# Mutating a nanobody against a barstar domain protein

The target was the barstar (barnase inhibitor) domain-containing protein from Monoglobus pectinilyticus.

Target sequence: MNQITLDLTGCKSPLELHLIIKNTFGFPDFYGNNLSALWDSLWEYCPPDTVIYVKGVNTLPKDFDEYMNKIFDIFKRLEDEDENIKFEIMS

Starting nanobody, numbered sequentially like the target: QVQLVETGGGLVQAGGSLRLSCAASGSTSDLRSTGWFRQAPGKEREFVATIRFIRGYTYYADSVKGRFTISRDNGKNMVYLQMHSLKPEDTAIYYCAASDRPARTKEEYYDYWGQGTQVTVSS

In silico complex, binder last:
Amino acid sequence: MNQITLDLTGCKSPLELHLIIKNTFGFPDFYGNNLSALWDSLWEYCPPDTVIYVKGVNTLPKDFDEYMNKIFDIFKRLEDEDENIKFEIMS
Amino acid sequence: QVQLVETGGGLVQAGGSLRLSCAASGSTSDLRSTGWFRQAPGKEREFVATIRFIRGYTYYADSVKGRFTISRDNGKNMVYLQMHSLKPEDTAIYYCAASDRPARTKEEYYDYWGQGTQVTVSS
Repeated sequence: MNQITLDLTGCKSPLELHLIIKNTFGFPDFYGNNLSALWDSLWEYCPPDTVIYVKGVNTLPKDFDEYMNKIFDIFKRLEDEDENIKFEIMS
Repeated sequence: QVQLVETGGGLVQAGGSLRLSCAASGSTSDLRSTGWFRQAPGKEREFVATIRFIRGYTYYADSVKGRFTISRDNGKNMVYLQMHSLKPEDTAIYYCAASDRPARTKEEYYDYWGQGTQVTVSS
């Protein structure tokens, strides 16, 4: 099973978040840096048989929580729609 | 408007091999994935394998992992299912299916379907 770590340690903004995600999964240069683009790109570019670990969530600015919940909902949707993908937030 | 034609089915002894081919024609430039499904007598149609075109990602049903290989030529118009170590339980009609979207394992993701080709594995 492939392992991908999304390391958000020190992330300060939504633009940085999307850059980290883009680089982690290898999204193309035309990636739109928004929630709709994130869904489309994860669906296309997340490898099969993969567990996604997210770390560094406790380092995020407090005003990020609501946006981060929307990001997590997209990863949870990916896990729900693809039985071979697992999503896990590290404590 | 995509038409899919399966070829390569037939009768083979257990332990043998076959290669199925799926030829796509029509408006194929927007296709993003092609897969194989199969239906044995008295059973529901089940997923076998799929290939996504952009990164070449492949997906297999657990029952065929290690025995079947899906592949695609560079022209996007031919997809193959190489089957090895065939068992009587692989006997089914095999259907090629394709999508304009990156499909995975579920039938509802596939928009275009072939007529099917019979594979019979004798003991």

All structures and binding changes described here were computed predictions, not laboratory measurements.

## 1. R104H

The nanobody's R104, in CDR3, packed against the target's W43 and D82, hydrogen-bonded to the W43 backbone and formed a salt bridge with D82. The R104H mutant was predicted to bind more weakly than the starting design, which remained the running best.

Its position on the target was too uncertain to assign contacts. Histidine is shorter than arginine and mostly uncharged, but without a reliable model the cause of the loss stayed open.

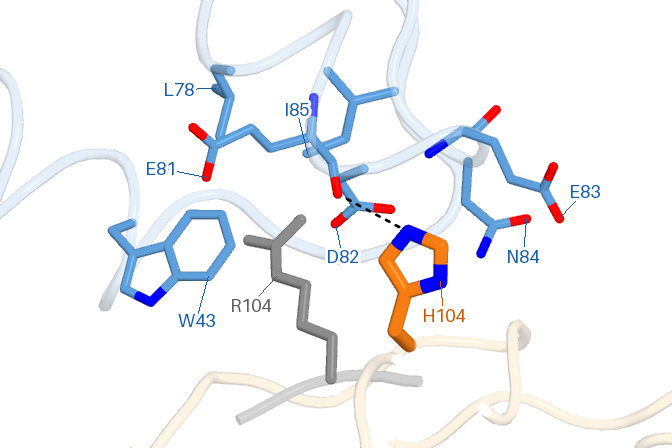
R104H near the target's W43, E81, D82 and E83, with the old side chain in gray, the new one in orange and target residues in blue. Here and below, any dashes link polar atoms that lie close in one sampled model; the description keeps to bonds found in a majority of the models.

## 2. I54V + S99L

I54 in CDR2 rested against the target's E44, while S99 in CDR3 made no lasting contact. The complex bearing I54V + S99L was predicted to be tighter, and this mutant became the running best.

V54 still touched E44, and L99 had no steady partner. Elsewhere, the nanobody's R52 gained a hydrogen bond to the target's C46 backbone and a salt bridge with E83. Its Y59 reached the target's D49, while its Y57 left C46. The benefit may have come from subtly repositioned loops, and neither mutation could be credited alone.

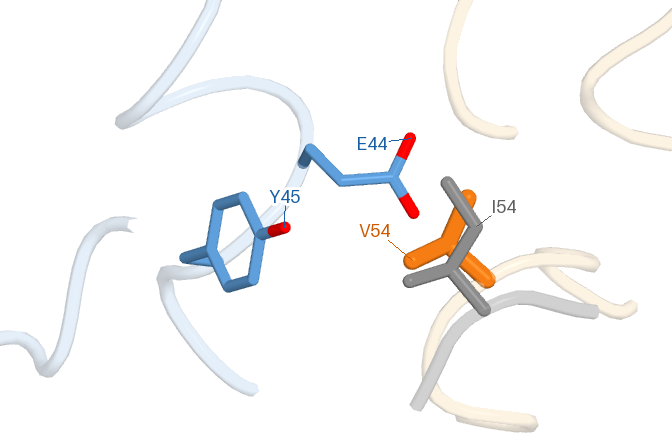
I54V beside the target's E44 and Y45.

## 3. P102G + A103G

In CDR3, P102 packed against the target's W43 and E44 and hydrogen-bonded to W43 through its own backbone. A103 only grazed the target's E83. Predicted affinity was compromised by P102G + A103G, and the pair was dropped.

No dependable binding arrangement emerged. Proline restricts the backbone whereas glycine frees it, so consecutive glycines may have left the loop too flexible, besides removing the ring that lay against W43.

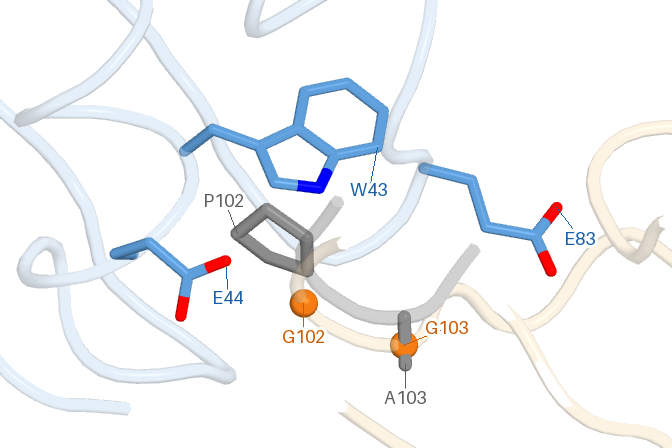
P102G + A103G with the target's W43, E44 and E83.

## 4. D30S + A103G

D30 in CDR1 had no steady contact, and A103 in CDR3 brushed the target's E83. Introduced into the running best, D30S + A103G produced a predicted gain in binding, and both were carried forward.

Neither position changed its contacts, but the nanobody's R32 gained a salt bridge with the target's E44, and its R104 stopped packing against E81. Removing a negative charge might have suited this acidic surface, or glycine might have relaxed CDR3. Since A103G was acceptable here, suspicion for mutant 3 shifted toward the loss of proline.

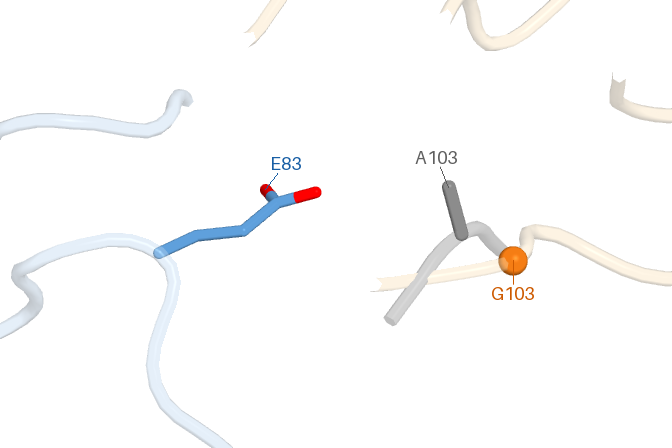
A103G next to the target's E83.

## 5. R52L + R104K

R52 in CDR2 hydrogen-bonded to the target backbone at W43, E44 and C46 and formed a salt bridge with E83. R104 in CDR3 now also paired with E83, packed against it and W43, and bonded to the W43 backbone. The R52L + R104K substitutions sharply reduced predicted affinity and were discarded.

The mutant could not be placed reliably. Lysine keeps a positive charge, whereas a leucine side chain can form neither hydrogen bonds nor salt bridges, making R52L the likelier cause.

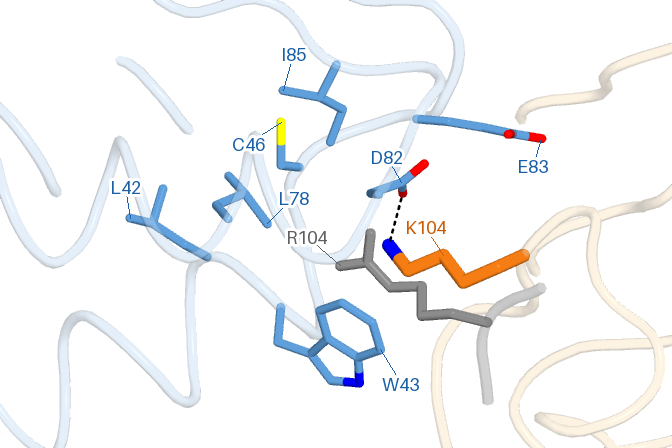
R104K among the target's W43, L78, D82 and E83.

## 6. R55L + T58V

In CDR2, R55 lay against the target's Y45 and hydrogen-bonded to the G26 backbone, while T58 made only glancing contact with P48. The R55L + T58V mutant was predicted to bind about as strongly as the running best, which stayed in place.

L55 kept the Y45 packing without the hydrogen bond, and V58 still skimmed P48. Nonpolar contact with the tyrosine ring was apparently enough at position 55.

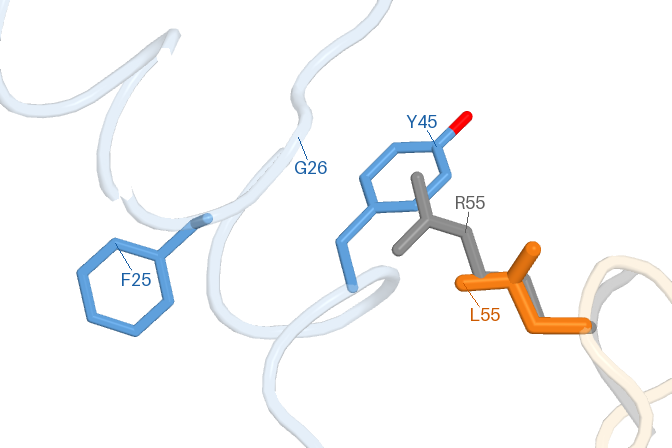
R55L with the target's F25, G26 and Y45.

## 7. R104G

R104 in CDR3 still packed against the target's W43 and E83, with a hydrogen bond to the W43 backbone and a salt bridge to E83. With R104G, the modelled complex was about as tight as before, and the mutation was not kept.

The nanobody shifted on the target, and the G104 backbone hydrogen-bonded to the target's E81. The nanobody's R32 gained a salt bridge with D40 and packing against W43 and E44, while its R52 lost bonds to E44, C46 and E83. These exchanges may have balanced out. A positive charge at 104 thus appeared dispensable, so charge loss alone was a poor explanation for R104H.

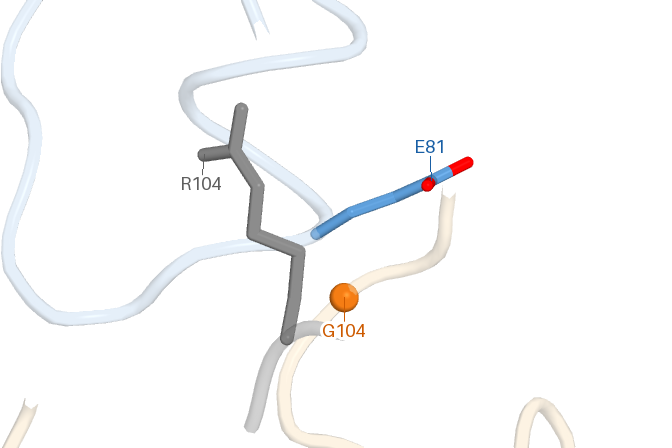
R104G near the target's E81, with the earlier nanobody superposed on the mutant's model.

## 8. R104K

This mutation replaced the same CDR3 arginine, which bridged the target's W43 and E83. Predicted affinity improved with R104K, giving a new running best.

K104 preserved the arginine's packing, hydrogen bond and salt bridge. The nanobody's R55 and Y59 gained hydrogen bonds to the target backbone at F25 and D82, respectively, while R52 lost its bond to W43 and Y109 its bond to E81. Lysine's smaller tip may have let the loops settle differently. Because mutant 5 had the same parent, this result tied that large loss to the addition of R52L.

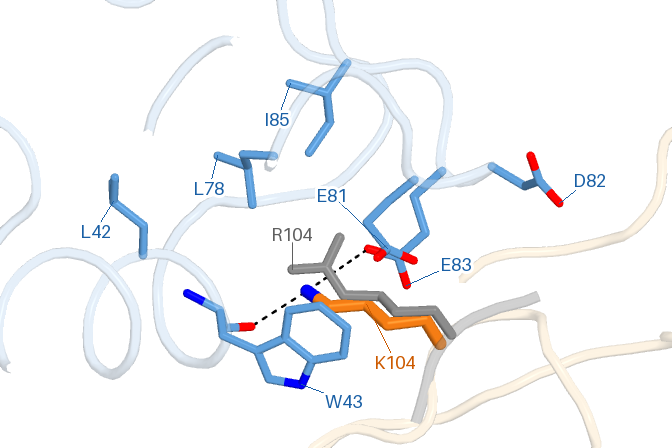
R104K with the target's W43, L78, E81, D82 and E83.

## 9. Y59L + P102L

Y59 in CDR2 packed against the target's P48, D49, D82, E83 and N84 and hydrogen-bonded to the D82 backbone. P102 in CDR3 retained its contacts with W43 and E44. In the running best, Y59L + P102L produced a large predicted loss in binding, and neither was retained.

The model gave no trustworthy interface. Leucine lacks both tyrosine's flat ring and hydroxyl and proline's backbone constraint, so either mutation could have been responsible.

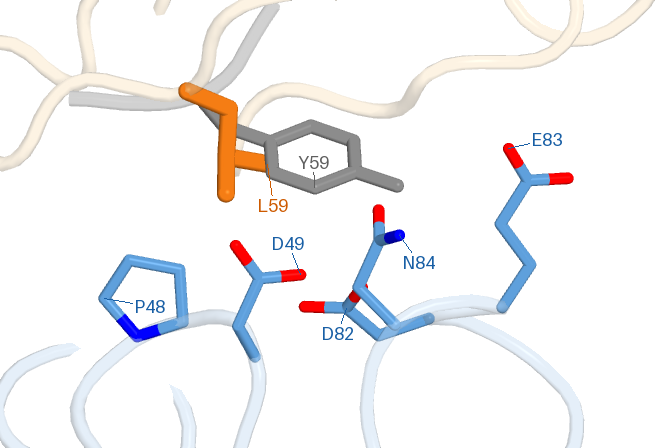
Y59L facing the target's P48, D49, D82, E83 and N84.

## 10. R52T + Y59L

In CDR2, R52 bonded to the target backbone at E44 and C46 and paired with E83, while Y59 spanned the patch around P48 and D82. The R52T + Y59L substitutions greatly lowered predicted affinity, leaving the running best unchanged.

Contacts could not be assigned. Threonine can donate a hydrogen bond but is probably too short to reach arginine's partners, although its effect could not be separated from that of losing the tyrosine.

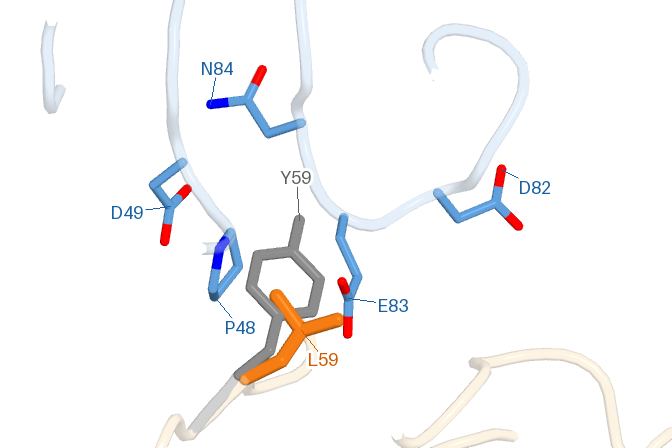
Y59L superposed on the earlier design's complex, near the target's P48, D49 and D82 to N84.

## 11. R101E + K104F

In CDR3, R101 packed against the target's W43, and K104 held both W43 and E83. The R101E + K104F mutant was predicted to bind more strongly and became the running best.

The nanobody shifted, and F104 packed against the target's W39, W43, L78, E81 and D82. The nanobody's R32 gained a salt bridge with D40, and both R32 and S33 came against W43. As with R104G, R52 gave up its bonds to E44, C46 and E83.

A phenyl ring suits a patch containing tryptophan and leucine, so nonpolar packing plausibly outweighed the lost salt bridges. E101 sat near the target's like-charged D40, which looked unfavorable, but neither mutation was tested alone.

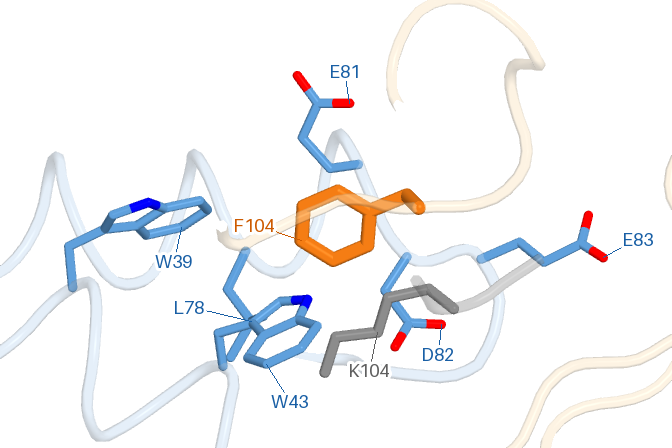
K104F among the target's W39, W43, L78, E81, D82 and E83.

## 12. R32E + R52K

R32 in CDR1 formed salt bridges with the target's D40 and E44 and packed against W43. R52 in CDR2 now packed against W43 and bonded to its backbone. The complex bearing R32E + R52K was predicted to be far looser, and the pair was set aside.

No reliable arrangement was found. Glutamate at 32 would turn attraction to D40 and E44 into repulsion. Lysine at 52 keeps the charge but lacks arginine's flat guanidinium group, which may also have mattered.

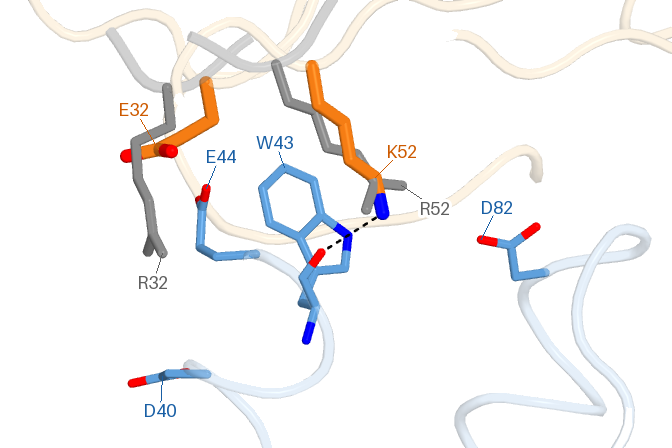
R32E + R52K with the target's D40, W43, E44 and D82.

## 13. Y59D + P102R

Y59 in CDR2 now rested on the target's P48, and P102 in CDR3 on D40 and W43. Predicted affinity was severely compromised by Y59D + P102R, so the running best stood.

The mutant's placement was uncertain. Aspartate would bring negative charge toward an acidic region while removing ring packing. Arginine might in principle pair with D40, but at the cost of proline's compact shape and rigidity.

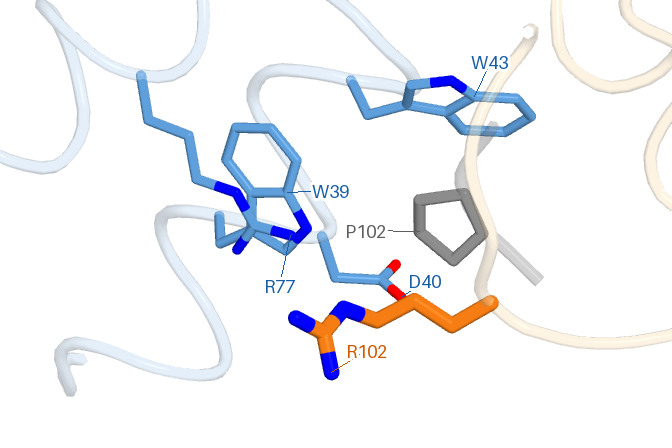
P102R superposed on the earlier design's complex, near the target's W39, D40, W43 and R77.

## 14. R52L + Y59I

In CDR2, R52 packed against and hydrogen-bonded to the target's W43, while Y59 touched P48. Introducing R52L + Y59I produced a steep predicted loss in binding, and both were rejected.

Again no credible interface was modelled. Although R52 no longer paired with E83, its reach and backbone hydrogen bond may still have been needed. Branched isoleucine may also have covered P48 less well than an aromatic ring.

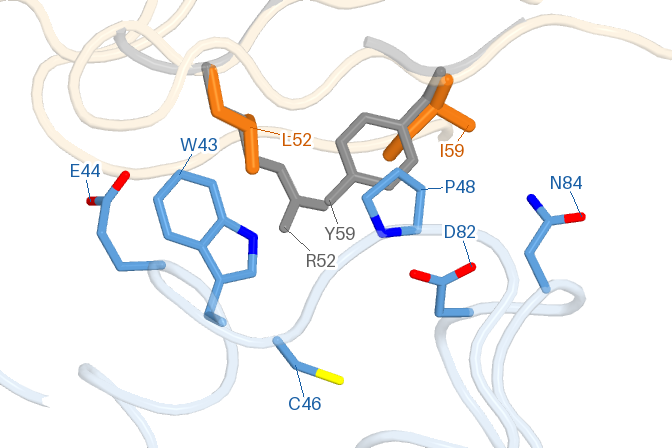
R52L + Y59I superposed on the earlier design's complex, with target residues including W43, E44, C46 and P48.

## 15. S30D

S30 in CDR1 had no lasting contact with the target, and this mutation restored the original aspartate. S30D was roughly neutral for predicted affinity, so serine stayed.

D30 likewise had no steady partner, although the nanobody's Y57 lost its hydrogen bond to the target's Y45 backbone. This hinted that A103G had driven the gain in mutant 4, but the interface had shifted since then.

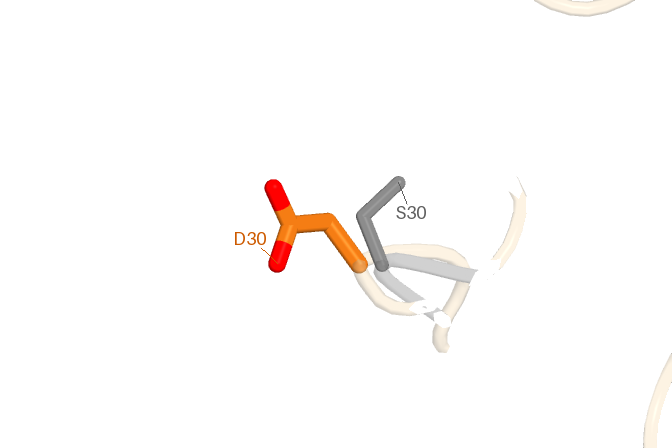
S30D, with no target residue close enough to be drawn.

## 16. Y57I + Y59R

In CDR2, Y57 lay along the target's Y45, C46, P47 and P48 and hydrogen-bonded to the Y45 backbone, while Y59 also touched P48. The Y57I + Y59R mutant was predicted to bind far more weakly and was not kept.

Its contacts could not be modelled with confidence. Aromatic rings pack well against prolines, and removing both tyrosines probably cost more than an added positive charge could recover.

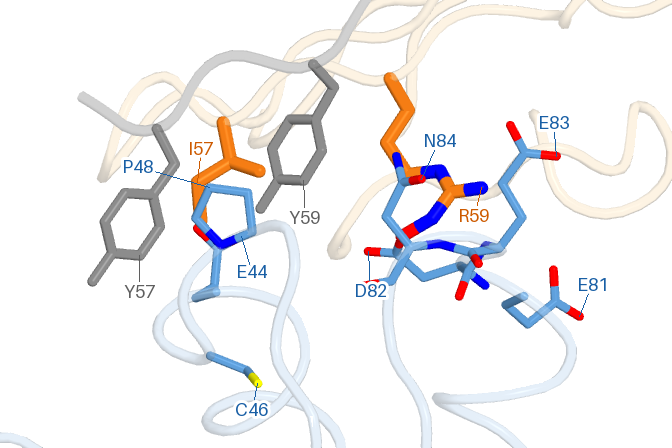
Y57I + Y59R with target residues including C46, P48, D82 and E83.

## The final design

Mutant 11 was the overall best, carrying D30S, I54V, S99L, R101E, A103G and R104F relative to the start. It was predicted to bind far more strongly than the starting nanobody, with a confidently modelled interface.

Final sequence: QVQLVETGGGLVQAGGSLRLSCAASGSTSSLRSTGWFRQAPGKEREFVATIRFVRGYTYYADSVKGRFTISRDNGKNMVYLQMHSLKPEDTAIYYCAALDEPGFTKEEYYDYWGQGTQVTVSS

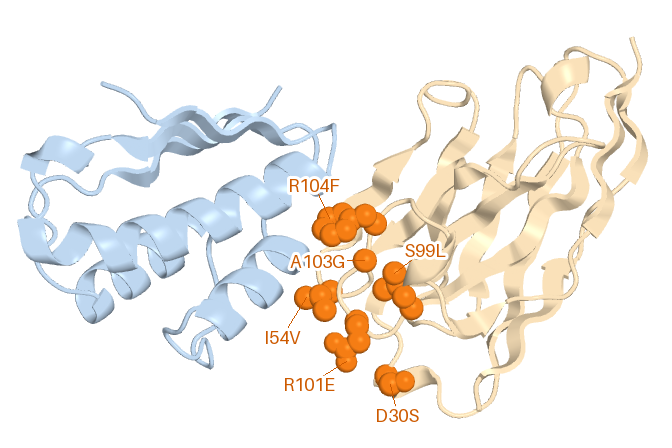
The whole final complex, with the target in pale blue, the nanobody in pale orange and side chains that differ from the start as orange spheres.

## What the predictions favored

The interface centered on the target's W43, enclosed by the nanobody's R32, S33, R52, L99, P102 and F104 and hydrogen-bonded to the G103 backbone. The predictions favored arginine at 52 to reach the target backbone, and arginine at 32 to pair with the target's D40 and E44. They also favored tyrosines at 57 and 59 along the target's Y45 to P48 stretch, and a rigid proline at 102 followed by glycine.

Position 104 was more adaptable. Lysine improved on arginine, and the best design placed phenylalanine against the target's W39, W43 and L78, but histidine was disfavored. Positions 30, 55 and 58 tolerated the changes tried.

The predictions argued against replacing R52, Y59 or P102, removing the ring at 57, or reversing the charge at 32. Those warnings came from paired mutations, with the clearest individual evidence at R52. This acidic target appeared to reward well-placed arginines and close ring packing more than positive charge in general.